Target, an Hpt domain-containing protein from Roseobacteraceae: MTKDIIDPTVFEELCAAMGEDFVRELAATFLDDAENMFAELKGSVKNQDADTYRRAAHSIKSNAQTFGAITLSEQARDIELSGEIDGAAVDVLRATFDQTATALTGLLNG

Starting binder, a nanobody (VHH): DVQLQASGGGSVQAGGSLRLSCVASQNIFDILAMGWYRQVPGSQRERVALISKEITSYAGSVEGRFTISRDNAKNSIYLQMNNLKPEDSAVYYCRAFYGRSYWGQGTQVTVSS

Co-folded model of the target and the binder:
């Protein structure tokens, strides 16, 4: 796994701060909640709801930062800061999330 | 940035109870995780209890005696500390994980024999 998907230093520091078992549960919860986060984001595109669009992107960015998911966090930050509602950007973010989920699952099964 | 305000510390005799509170500056529903750490002079801060939604974790030395909880309506987490021991004396810190981590000001807990 590349550090652009999950930065192993950030992830290791998180495990040291929280304990591996808690990080495992936390990551599973994040991955389970992602469908709601993306439903909210896609709904904001459909409804042209700039406030919901920005807030949903901000939430994804902050969660990604906590786990060291660098690419996901950067894409979410760009959505948060763009000033335009862009459904194609949301589709790209979803693809990156799927890669992130695979990487997180791999780290936790290690 | 997340601002955290911890309170509820004090002095108590061994076997007593205290309840710590930590109020966050933003909606704690959006915060990934929060918890309590403690520090005695000359040592590093040690993890006491963590909470994320319904998931909790405790240090072995406090399990069964301490309970962490959250109240989303009050933007607060709590630490109920029962059957306190002199070894529990420390400065207690609230911590939130939201992108990076944020610390509150400490609240002193003193347990006398």
């Amino acid at each position: 796994m590349t550090k652009d998907i999950i930065d192993p230093t950030v992830f290791e520091e998180l495990c040291a701060a929280m304990g591996e078992d808690f990080v495992r549960e936390l990551a599973a919860t994040f991955l389970d909640d992602a469908e709601n986060m993306f439903a909210e984001l896609k709904g904001s595109v459909k409804n042209q709801d700039a406030d919901t669009y920005r807030r949903a992107a901000h939430s994804i960015k902050s969660n990604a930062q906590t786990f060291g998911a660098i690419t996901l966090s950067e894409q979410a930050r760009d959505i948060e800061l763009s000033g335009e509602i862009d459904g194609a950007a949301v589709d790209v973010l979803r693809a990156t999330f799927d890669q992130t989920a695979t990487a997180l699952t791999g780290l936790l099964n290690g | 940035d997340v601002q955290l305000q911890a309170s509820g510390g004090g002095s108590v005799q061994a076997g007593g109870s205290l309840r710590l509170s930590c109020v966050a500056s933003q909606n704690i529903f959006d915060i990934l995780a929060m918890g309590w750490y403690r520090q005695v002079p000359g040592s590093q801060r040690e993890r006491v209890a963590l909470i994320s939604k319904e998931i909790t974790s405790y240090a072995g030395s406090v399990e069964g005696r301490f309970t962490i909880s959250r109240d989303n309506a009050k933007n607060s987490i709590y630490l109920q500390m029962n059957n306190l021991k002199p070894e529990d004396s420390a400065v207690y810190y609230c911590r939130a994980f939201y992108g990076r981590s944020y610390w509150g000001q400490g609240t002193q807990v003193t347990v006398s024999s």

Residues are numbered sequentially along each chain, not by an antibody scheme. All structures and outcomes here are computed, and none comes from an assay.

The site is almost entirely helical. Target Leu14, Met18, Phe22, Leu26 and Phe67 offer nonpolar surface, bordered by acidic Glu13, Glu25 and Asp33 and polar His58, Ser62 and Gln65. The nanobody meets it with all three CDR loops and framework residues Tyr37 and Arg47. The starting design is the first baseline.

## Mutant 1: L32Y, S52L, R95F

Together these changes, one in each CDR, are predicted to be severely damaging. In the baseline, binder Leu32 packs against target Leu26, Thr66 and Phe67, while binder Ser52 and Arg95 only graze the target. The mutant has no reliable pose. Three bulky hydrophobic replacements may crowd the interface, but their effects cannot be separated.

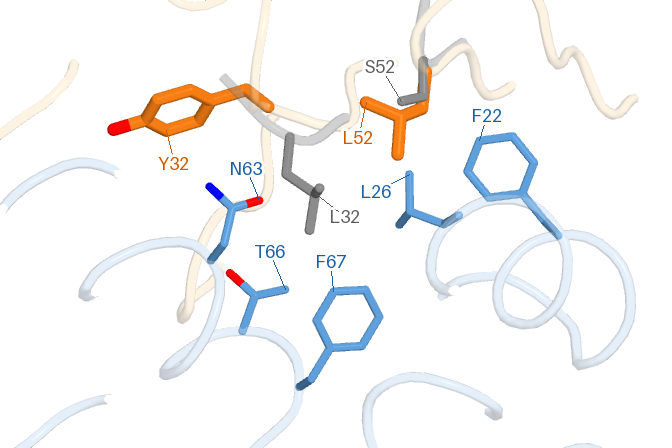
L32Y and S52L are overlaid on the earlier pose near target Phe22, Leu26 and Phe67, with old side chains gray, new ones orange and target residues blue. The close-ups each come from a single predicted structure, whose polar contacts are dashed; the text counts only contacts that most of the models share.

## Mutant 2: S57R

This CDR2 change is expected to hurt. Like the serine, Arg57 rests against target Phe22, and it adds a salt bridge to target Glu25. That apparent gain does not explain the outcome.

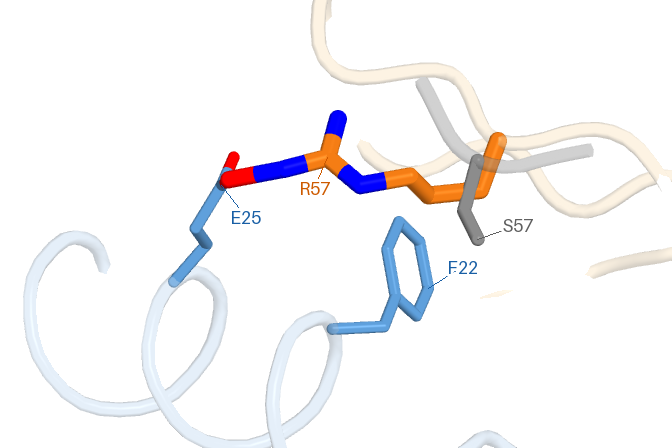
S57R is shown with target Phe22 and Glu25.

## Mutant 3: I55N

I55N, also in CDR2, is predicted to be advantageous and enters the baseline. Isoleucine lies against target Phe22 and Glu25, whereas asparagine both packs against Glu25 and hydrogen-bonds to it. An amide probably suits this acidic neighbor better than a hydrocarbon does.

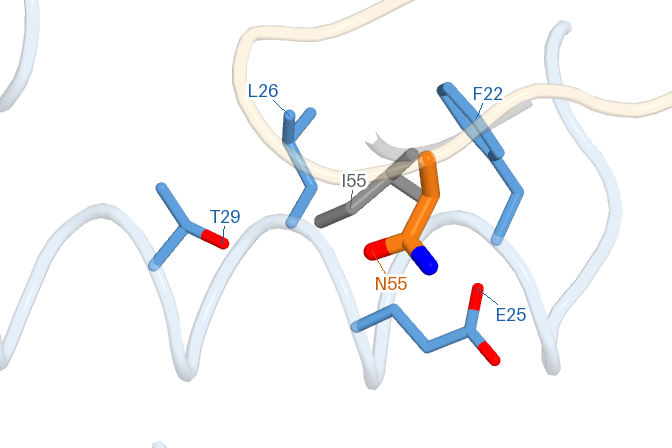
I55N is shown with target Phe22, Glu25, Leu26 and Thr29.

## Mutant 4: L32Y

Made alone, this CDR1 change is expected to hurt badly. Tyrosine keeps leucine's partners, adds target Phe30 and Asn63, and hydrogen-bonds to the backbone of target Leu26 and Phe30. These contacts do not account for the loss, though the rigid ring may be hard to accommodate.

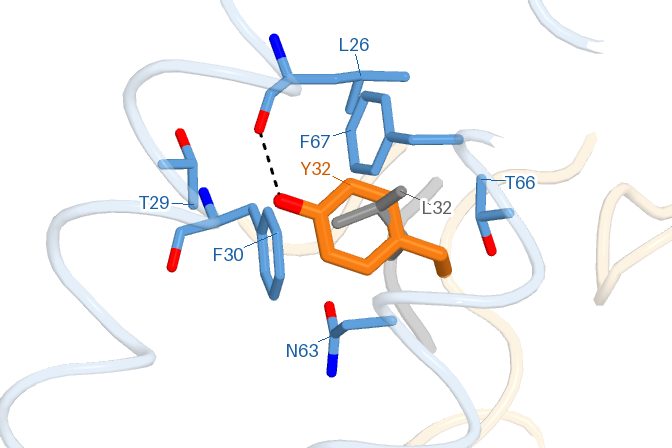
L32Y is shown among target Leu26, Phe30, Asn63, Thr66 and Phe67.

## Mutant 5: S52G, R95H, Y98W

This combination is expected to help, and all three changes are carried forward. Binder positions 52 and 95 remain marginal contacts. In CDR3, Tyr98 hydrogen-bonds to target His58 and packs against Ser62; Trp98 instead bonds to the Ser62 backbone and lies against Gln65.

Binder Asp30 takes over the bond to His58, and binder Ala33 moves from target Leu26 to Met18, while binder Asn55 and Phe97 lose some packing. The broad indole ring may suit this polar edge, but no single change can be credited.

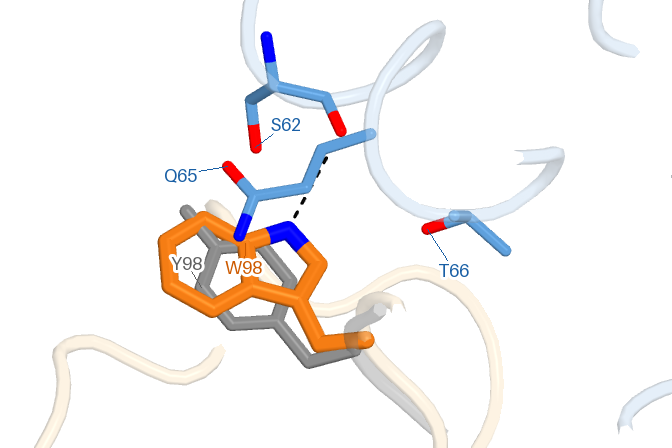
Y98W is shown near target Ser62, Gln65 and Thr66, with the old binder overlaid on the new pose.

## Mutant 6: L32K

Lysine here is predicted to be tolerated, without displacing the baseline. Leucine's packing gives way to glancing contact with target Leu26, Asn63 and Thr66. Close hydrophobic packing at this position therefore seems dispensable.

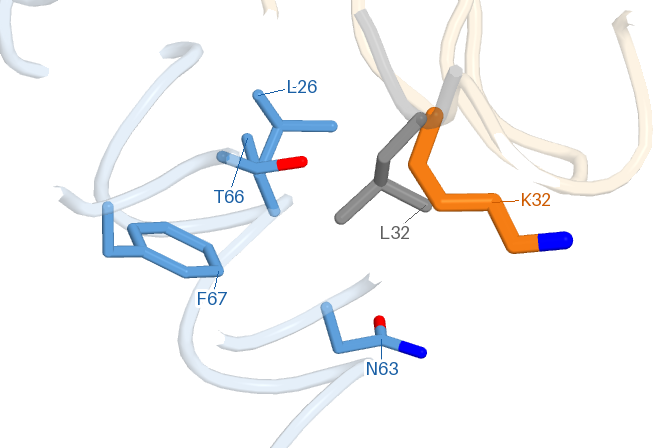
L32K is shown with target Leu26, Asn63, Thr66 and Phe67.

## Mutant 7: S101G

This CDR3 change is predicted to be highly damaging. The backbone of Ser101 hydrogen-bonds to target Glu13, but glycine makes no lasting contact. Despite some new packing elsewhere, binder Arg47 loses its bond to the target Ala16 backbone, and binder Phe97 leaves target Val10. Glycine can form the same backbone bonds as serine, so the cause may be an altered loop conformation.

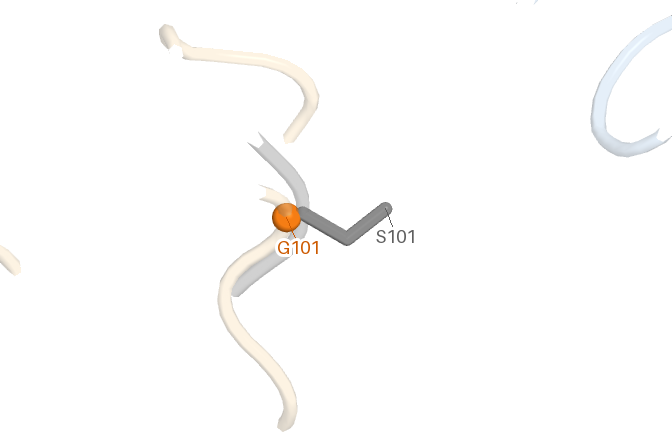
S101G is shown with the old binder overlaid on the new pose and no target residue near enough to draw.

## Mutant 8: L50I, G52S, N55P

These three CDR2 changes are expected to hurt. Ile50 preserves leucine's packing on target Met18 and Phe22, and Ser52 settles against Phe22. Pro55, which has no hydrogen-bond donor, gives up asparagine's contacts with Phe22 and Glu25. That loss plausibly contributes, although it is not isolated.

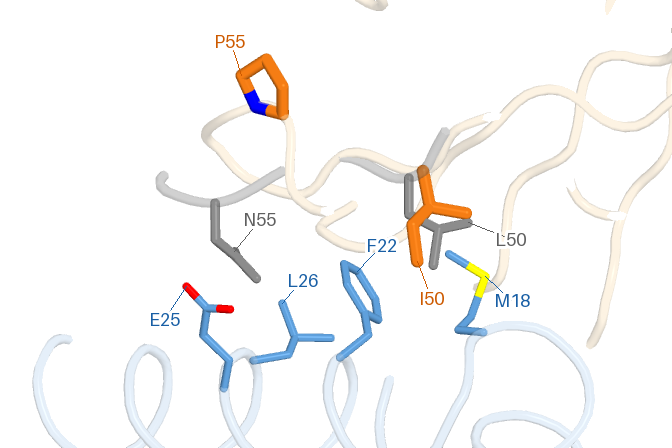
L50I and N55P are shown with target Met18, Phe22, Glu25 and Leu26.

## Mutant 9: L50K, N55R, F97Y

The set is predicted to be severely damaging, and no dependable pose emerges. In the baseline, binder Leu50 covers target Met18 and Phe22, binder Asn55 bonds to target Glu25, and binder Phe97 lies against target Val10, Glu13 and Leu14. Adding a charge and a hydroxyl to largely nonpolar contacts may be costly.

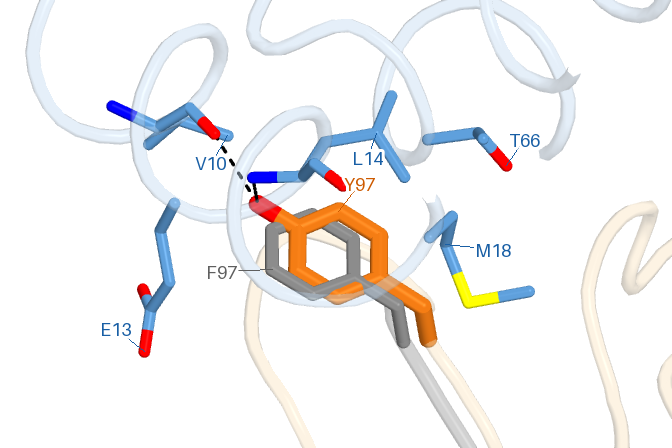
F97Y is shown with target Val10, Glu13, Leu14 and Met18.

## Mutant 10: K53R, W98Y, R100N

Together these are expected to hurt greatly. In CDR2, Arg53 keeps lysine's salt bridge to target Asp33. Tyr98 packs against target Ser62 but lacks tryptophan's hydrogen bond and Gln65 contact, and Asn100 loses arginine's faint touch on target Glu13. The pose shifts, and binder Asp30 leaves target His58. The result is consistent with a preference for Trp98 without proving it.

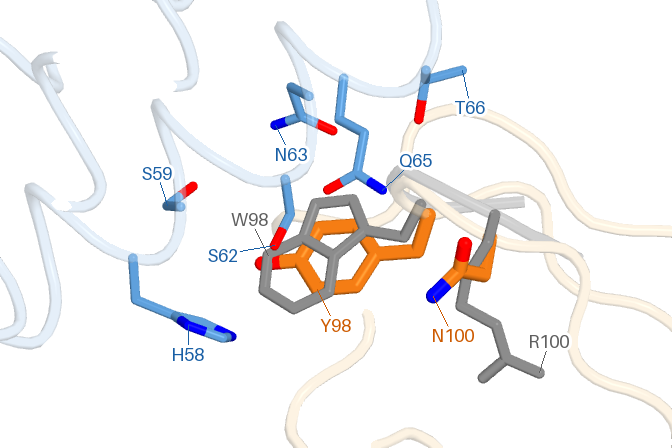
W98Y and R100N are shown with target His58, Ser62 and Gln65, with the old binder overlaid on the new pose.

## Mutant 11: L50V, G52W, R100H

This mutant is predicted to be damaging. Val50 retains leucine's partners, and His100 remains peripheral. Where glycine hardly reaches the target, Trp52 packs against its Phe22, Leu26, Thr29, Phe30 and Phe67. New contacts form elsewhere, but binder Leu32 loses target Leu26 and binder Asp30 loses target His58. The large ring may gain its contacts at its neighbors' expense.

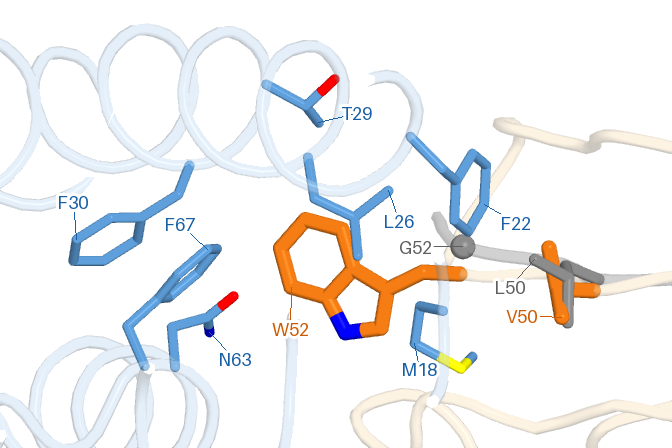
G52W and L50V are shown with target Met18, Phe22, Leu26, Phe30 and Phe67.

## Mutant 12: L32N, G99A, S101D

These changes are expected to hurt substantially. Asn32 trades leucine's packing for a hydrogen bond to target Thr66. In CDR3, Ala99 loses glycine's backbone bond to target Gln65, Asp101 loses serine's to target Glu13, and Trp98 lets go of target Ser62 and Gln65. Disruption of this loop is a likely contributor.

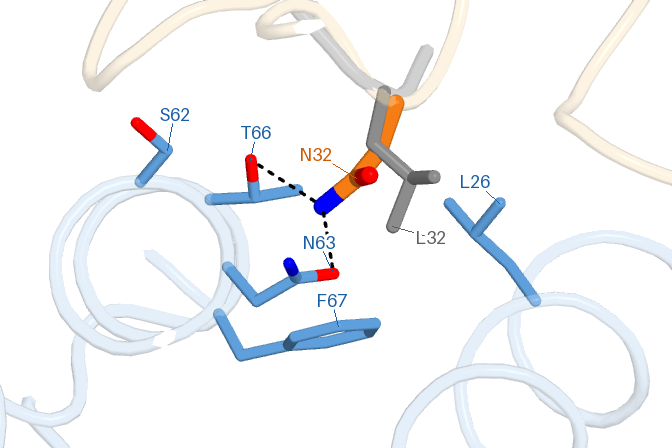
L32N is shown with target Leu26, Asn63, Thr66 and Phe67.

## Mutant 13: D30E, M34D, L50K

The combination is predicted to be strongly damaging. In CDR1, the longer Glu30 bonds to target Ser59 in place of His58 and Ser62, while position 34 still only brushes target Met18. Lys50 keeps leucine's packing and bonds to the Met18 backbone, but puts a charge on a nonpolar patch. Binder Met34 typically points into the nanobody core, so aspartate may also disturb the fold.

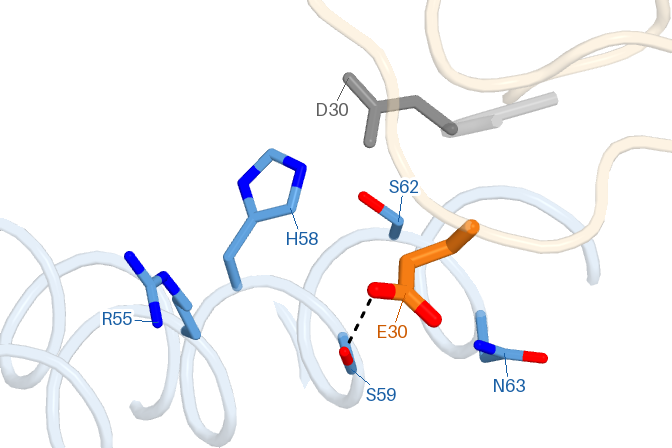
D30E is shown with target His58, Ser59 and Ser62.

## Mutant 14: L32I, A33S, N55D

All three together are predicted to be tolerated, and the baseline stands. Ile32 holds target Thr66 and Phe67 but not Leu26, and Ser33 loosens alanine's contact with target Met18. Asp55 stays against target Phe22 but replaces the hydrogen bond to Glu25 with a like charge. The contacts do not show why this costs so little.

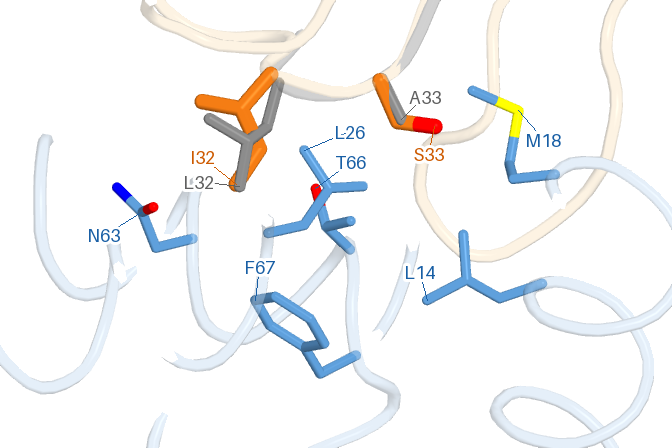
L32I and A33S are shown with target Met18, Leu26, Thr66 and Phe67.

## Mutant 15: L50G, G52V, S101Q

This set is expected to hurt severely, and it yields no credible pose. Gly50 removes the side chain covering target Met18 and Phe22, Val52 adds branching near target Phe22 and Leu26, and Gln101 replaces the serine whose backbone bonds to target Glu13. Any of these could contribute.

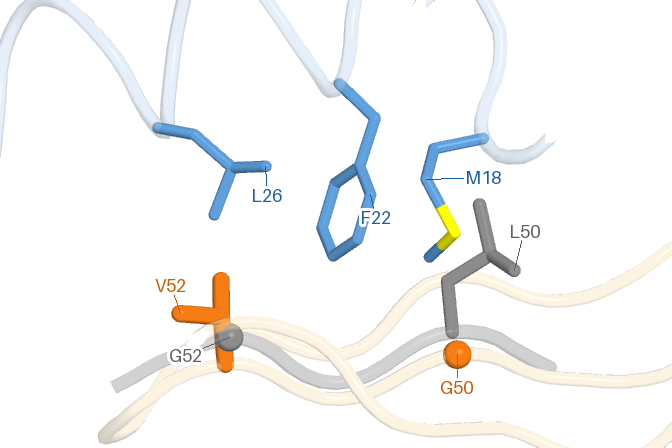
G52V and L50G are shown with target Met18, Phe22 and Leu26.

## Mutant 16: F29D, L32R, S57R

These changes are predicted to be advantageous and form the new baseline. Binder position 29 makes no stable contact before or after. Arg32 keeps leucine's packing on target Leu26 and Phe67, exchanges Thr66 for Phe30, hydrogen-bonds to Thr29 and Asn63, and forms a salt bridge with Asp33. Its flexible stem can cross nonpolar surface while its charged tip reaches polar partners.

Binder Arg57 again pairs with target Glu25, and binder Asp30 moves from target His58 to Ser59. Since S57R alone is expected to hurt the starting design, Arg32 is a plausible source of the gain, but it is not tested separately.

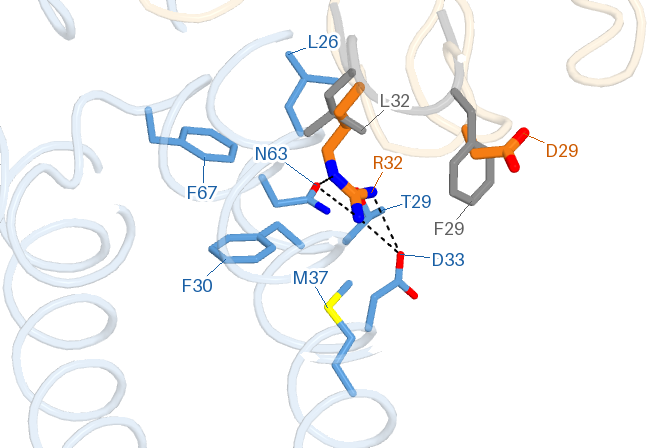
L32R and F29D are shown with target Leu26, Thr29, Phe30, Asp33, Asn63 and Phe67.

## The resulting design

Mutant 16 is the best overall, with a confidently modelled interface and a large predicted advantage over the start. It carries F29D, L32R, S52G, I55N, S57R, R95H and Y98W.

Its sequence is: DVQLQASGGGSVQAGGSLRLSCVASQNIDDIRAMGWYRQVPGSQRERVALIGKENTRYAGSVEGRFTISRDNAKNSIYLQMNNLKPEDSAVYYCHAFWGRSYWGQGTQVTVSS

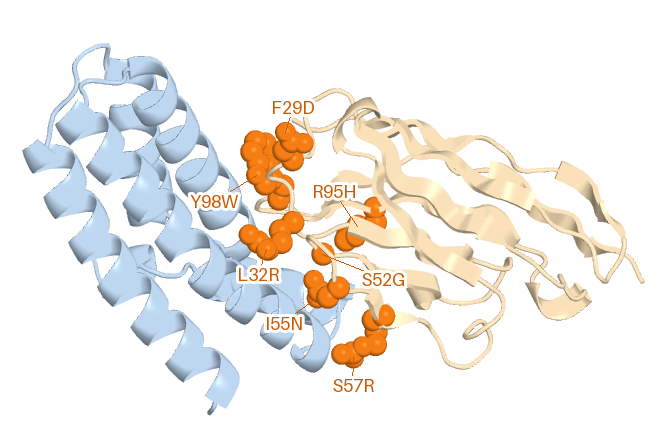
The final complex is shown with the target pale blue, the binder pale orange and the changed side chains as orange spheres.

The predictions favor hydrophobic cover for the target's nonpolar patches: binder Leu50 on Met18 and Phe22, and binder Phe97 on Val10 and Leu14. Around these, they favor polar partners for the target's acids: binder Asn55 at Glu25, and binder Arg32 and Lys53 at Asp33. Binder Asp30, Trp98 and Gly99 hold the edge formed by target Ser59, Ser62 and Gln65, while framework Tyr37 and Arg47 bond to the target backbone around Ala17.

Single changes argue for asparagine over isoleucine at binder position 55, and against tyrosine at 32 and glycine at 101. Combined changes suggest, less firmly, keeping position 52 small and avoiding charge or loss of bulk at 50. Extra contacts alone are not enough for this target: the favored designs add them while largely preserving the nonpolar packing and the CDR3 backbone bonds.